# Fitting a helical minibinder to a plant F-box protein

The starting design was an 81-residue helical minibinder with no reliably predicted way of sitting on its target, the F-box protein At2g02240-like from lamiids. All structures and binding effects described here came from computation, not experiment.

Starting binder: MTFAERMRALLARLAREAGGDPDVFFERLYASLLRIEARGRFSRKDRRLLLLLQQYAERHAREGGPTIEEARRAVERQAAQ

Target, possibly one domain of the full protein: MVYTINARDLVISHGNDPRYWKWHTDVPSGFEVAELVEVCWFDIRASVPARDLPRGSSYSTYLVFKLSAKPRGLEKATASVRFSEEKAKGTDNEGYTVSIDKSQDSKDPGIHPQPRSDGWKELNLGDFVNNRGRSSTVEARIFETSDTIWKSGIIIRGIEIRPN

## Helix 3 and the target's acidic residues

The first trial made E58Q in binder helix 3, and predicted affinity was far higher than at the start. The binder now had a defined pose, in which Q58 hydrogen-bonded to target H14 and D17 and rested against the histidine. A glutamate here would probably be repelled by the aspartate, whereas a neutral amide of similar size can donate a hydrogen bond to it. The edit was kept.

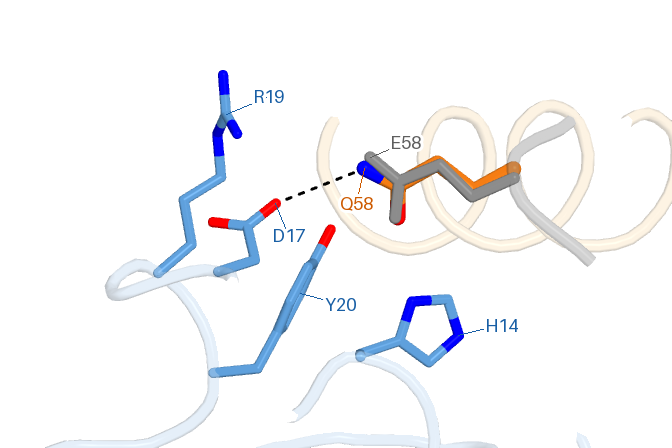
E58Q, with the old side chain in gray, the new one in orange, and target H14, D17, R19 and Y20 in blue. The close-ups each come from a single predicted structure, whose polar contacts are dashed; the discussion ignores those that don't recur across predictions.

R48H, earlier in the same helix, gave a modelled interface likely worse than that of the best design so far. Binder R48 had formed a salt bridge with target E38 and lain against target W150. Histidine hydrogen-bonded to both and still touched the tryptophan, but being mostly neutral, it probably could not replace the charge pairing. Binder R44 also came near the like charge of target R72. The arginine stayed.

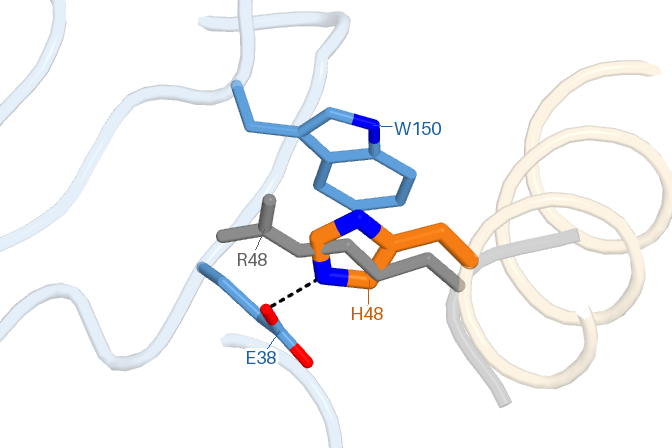
R48H beside target E38 and W150.

## Helix 2 and target R19

L34E, in helix 2, may have made the binder more potent, according to the prediction. Leucine had only grazed target R19, while glutamate formed a salt bridge with it, and binder Y30 gained a hydrogen bond to the same arginine. A complementary charge seemed more useful here than a marginal nonpolar contact. The best design so far became E58Q+L34E.

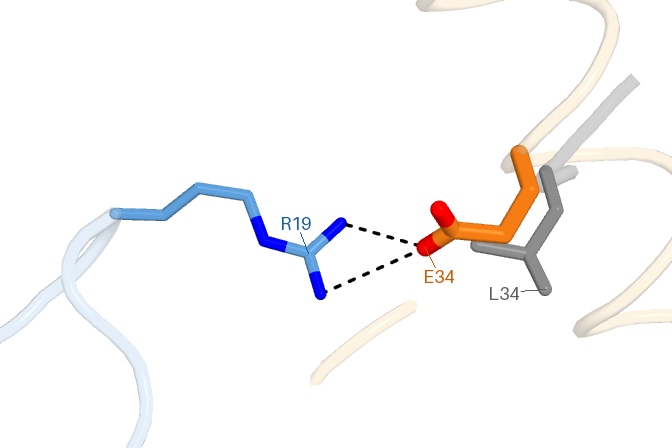
L34E beside target R19.

## Helices 3 and 4 around target W150

R48H was tried again on this new background, and the model suggested that it left affinity lower than before. Histidine stayed against target W150, but the salt bridge to target E38 again became a hydrogen bond. No new like-charge contact appeared this time, which pointed to the lost salt bridge as the common cause. The edit was dropped.

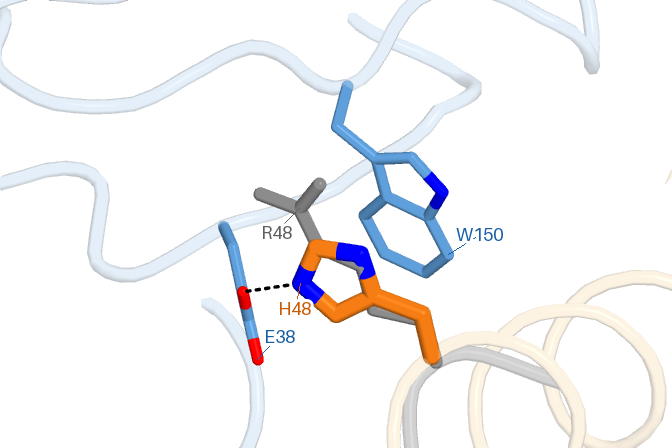
R48H in the design carrying E58Q+L34E, with target E38 and W150.

With L52M in helix 3, computed affinity seemed lower than that of the best design so far. Leucine had nestled against target C40, D147 and W150, and methionine met only the tryptophan. A new hydrogen bond from binder Q81 to the backbone of target T148 apparently did not compensate. The branched leucine probably filled this space better, and it was retained.

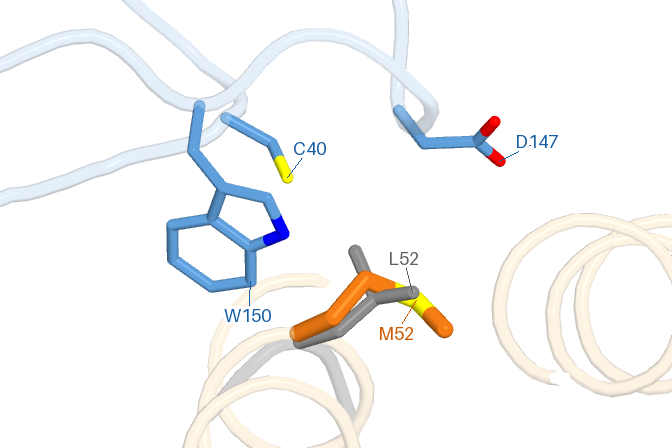
L52M among target C40, D147 and W150.

Q78L, in helix 4, produced a predicted interface that was likely far worse. Glutamine had merely brushed target D147 and W150, and leucine made no lasting contact with the target. Such light contacts did not explain so large a loss. The edit was discarded.

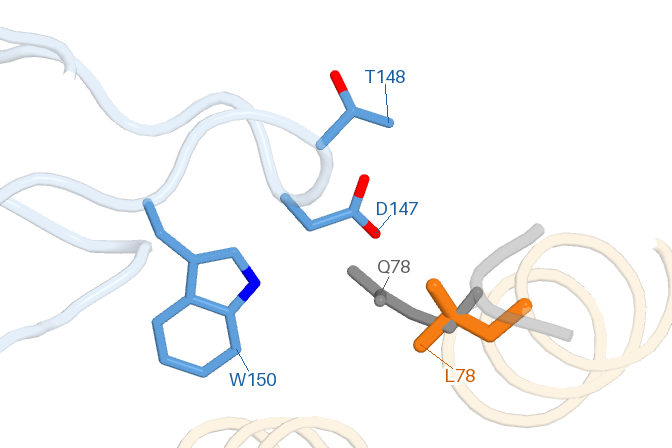
Q78L with target D147, T148 and W150.

## Helix 3 along target H14 and Y20

Q58F may have made the binder far less potent in the model than the best design so far. Phenylalanine still leaned on target H14, but the hydrogen bonds to target H14 and D17 were gone. Together with the first trial, this suggested that the position needed a hydrogen-bond donor, which neither glutamate nor phenylalanine supplies. Q58 remained.

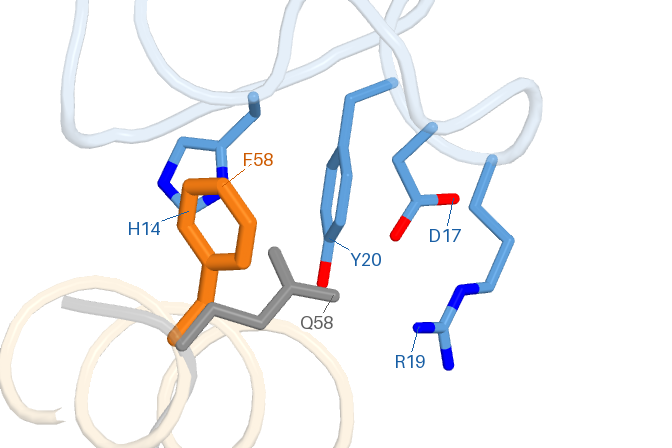
Q58F with target H14, D17, R19 and Y20.

The model suggested that Q55I left affinity far lower than before. Binder Q55 had fitted against target H14, Y20 and V39 while hydrogen-bonding to the backbone of target C40 and W41. With isoleucine, the binder could no longer be placed reliably. A shorter, nonpolar side chain cannot make those bonds, so the edit probably removed an anchor. It was not kept.

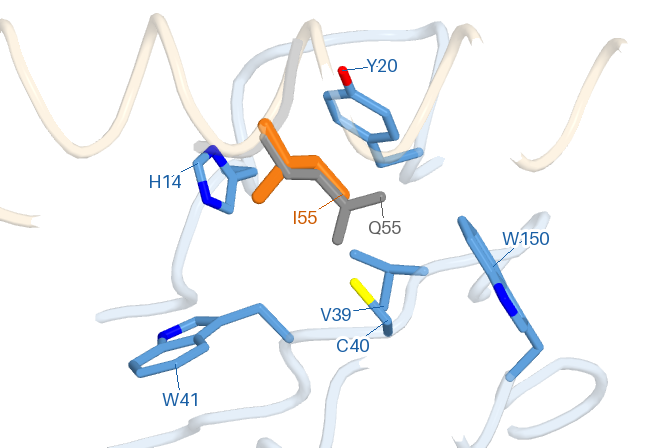
Q55I with target H14, Y20, V39, C40, W41 and W150.

The L51M variant's predicted affinity appeared lower than that of the best design so far. Leucine had touched target R19, Y20, E38 and W150. Methionine preserved the binder's backbone hydrogen bond to the tyrosine and the packing on both aromatic rings, but lost touch with the two charged residues. As at binder position 52, hydrophobicity alone seemed insufficient, and leucine stayed.

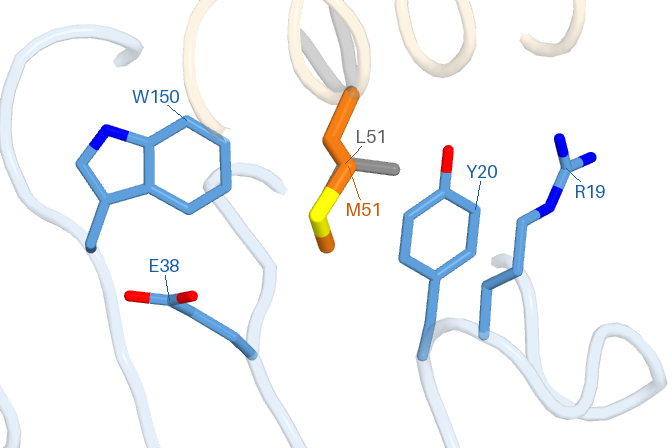
L51M among target R19, Y20, E38 and W150.

## The side facing target D147

For A74L, in helix 4, the computed interface was likely far worse. Alanine had made only glancing contact with target D147, and the leucine variant had no dependable pose. The larger side chain may have crowded the target or the binder's own helices, though the contacts did not establish this. Alanine was retained.

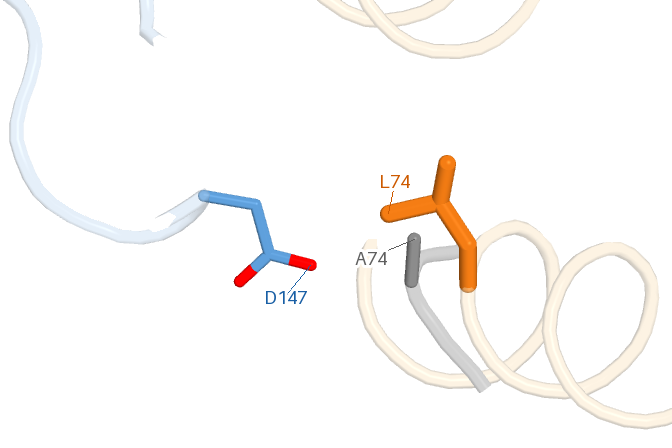
A74L near target D147.

Y56N, in helix 3, may have left the binder far less potent, by the model's estimate. Tyrosine had hydrogen-bonded to target D147, and with asparagine no convincing placement emerged. Asparagine can also donate hydrogen bonds, but it probably lacked the reach of a hydroxyl held out on an aromatic ring. The edit was set aside.

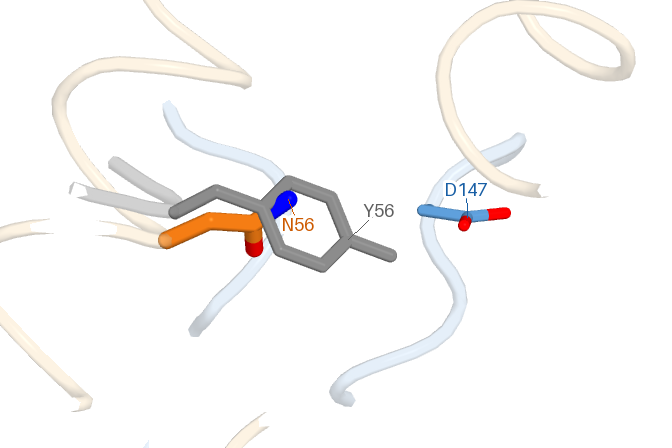
Y56N near target D147.

## Helix 3 against target R19 and Y20

The model suggested that Q54L left affinity higher than before. Glutamine had hydrogen-bonded to target R19 and Y20 and lain against the arginine, and leucine kept only that packing. Binder Y30 lost its hydrogen bond to target R19, while binder Q58 gained one to target Y20. Arginine has a nonpolar stem, and covering it, along with the new bond, may have outweighed the losses. The best design so far became E58Q+L34E+Q54L.

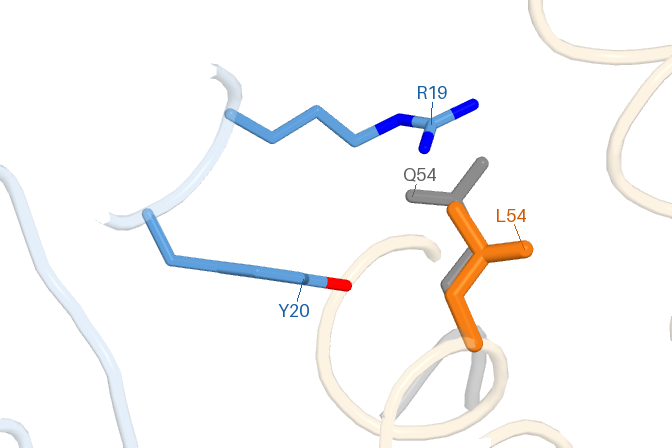
Q54L beside target R19 and Y20.

With L51V, modelled affinity seemed far lower than that of this new best. Valine still touched target Y20 and W150, but not target R19 or E38, and the backbone hydrogen bond to the tyrosine disappeared. Elsewhere, binder R44 gained a salt bridge with target E38 and binder Q58 settled against target Y20, without rescuing the result. Valine was probably too short, and its branching near the backbone also suits helices poorly. Leucine stayed.

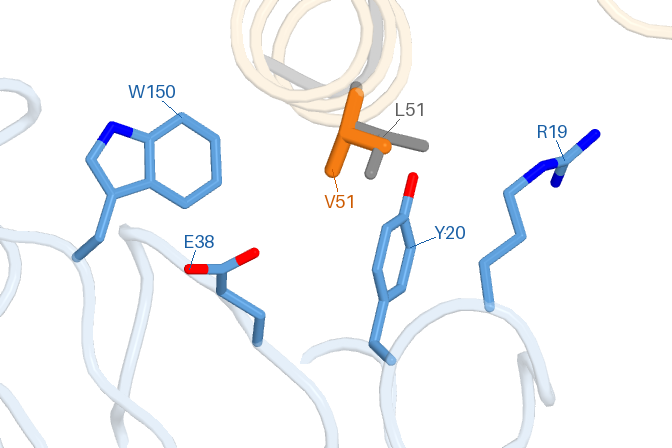
L51V among target R19, Y20, E38 and W150.

L54K gave a predicted interface likely far worse than that of the best design so far. Where leucine had rested on target R19, lysine put one positive charge beside another. Binder L51 also lost contact with target W150, and binder Q58 lost its hydrogen bond to target Y20, so repulsion may have disturbed the neighbouring turns of the helix. The edit was rejected.

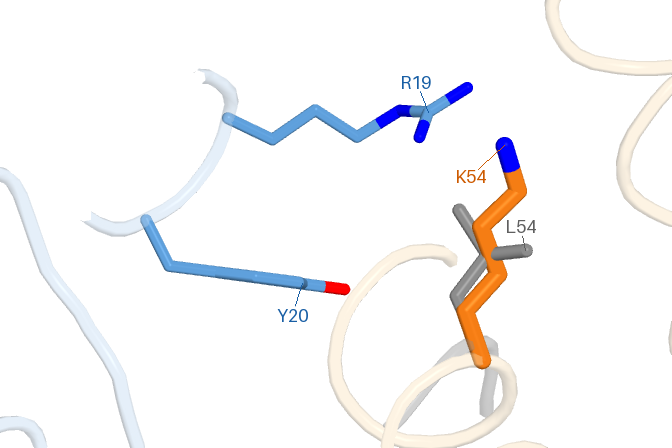
L54K beside target R19 and Y20.

## Helix 3 near target W41 and D147

R59Y may have rendered the binder less potent, as computed. Both arginine and tyrosine lay against target W41, but in the variant binder Q58 lost its hydrogen bond to target H14. The rigid ring may have fitted only at its neighbour's expense. Arginine was kept.

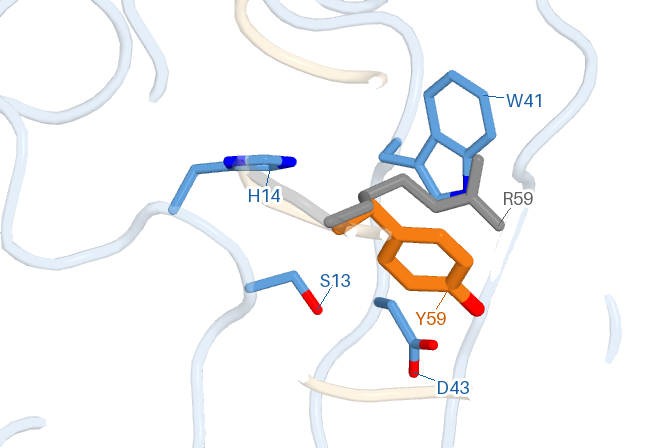
R59Y with target S13, H14, W41 and D43.

The model suggested that Y56D left affinity far lower than before. In the best design so far, tyrosine both hydrogen-bonded to target D147 and pressed against it, whereas the aspartate variant found no reliable pose. Charge repulsion could have contributed, but neutral asparagine had fared similarly, making lost reach and bulk the likelier shared cause. Tyrosine remained.

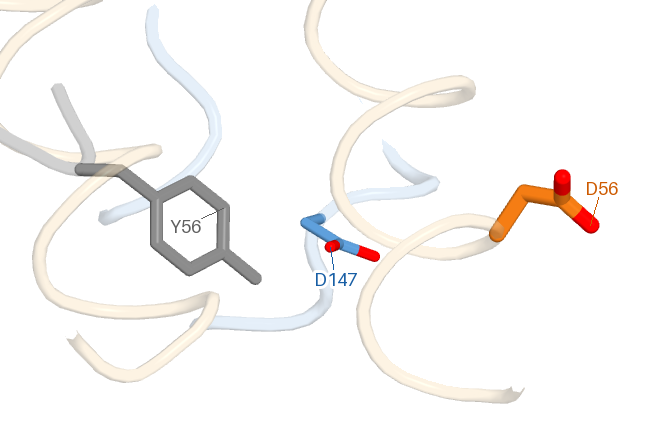
Y56D laid onto the earlier design's pose, with target D147.

## What this target wants from a binder

The best design overall carried L34E+Q54L+E58Q. It was predicted to bind far better than the start, with a confidently modelled interface on the target's loops.

Final binder: MTFAERMRALLARLAREAGGDPDVFFERLYASLERIEARGRFSRKDRRLLLLLLQYAQRHAREGGPTIEEARRAVERQAAQ

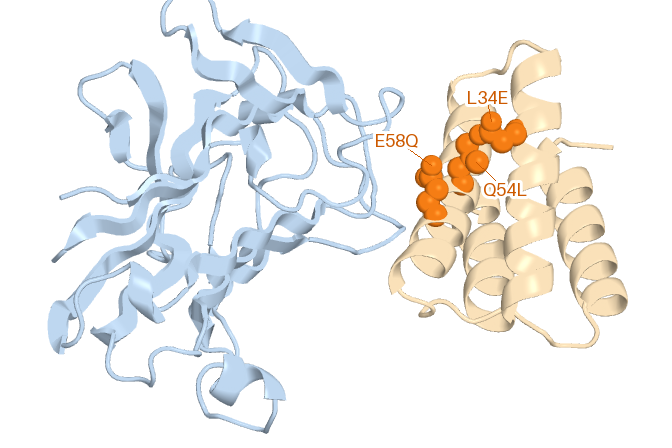
The final complex, with the target in pale blue, the binder in pale orange, and the side chains changed by L34E+Q54L+E58Q as orange spheres.

The predictions favored an interface carried mainly by binder helix 3. Its nonpolar part used leucines at binder positions 51 and 52 against target W150 and nearby residues, and another at 54 against target R19. Its polar part used glutamine at 55 to reach the target backbone, glutamine at 58 for target H14, D17 and Y20, and tyrosine at 56 to reach target D147. Against target W41, arginine was preferred to tyrosine at binder position 59.

Around these contacts, the predictions favored complementary charges: binder E34 opposite target R19, and binder R48 opposite target E38. Binder E37 and R77 also formed salt bridges, with target R19 and D147 respectively, though neither was varied.

The changes to avoid in the binder, by these predictions, were like charges at 54 or 58, nonpolar replacements for the glutamines at 55 and 58, short side chains at 56, and histidine at 48. Even other hydrophobic residues were disfavored at 51 and 52, as was leucine at the lightly contacting positions 74 and 78.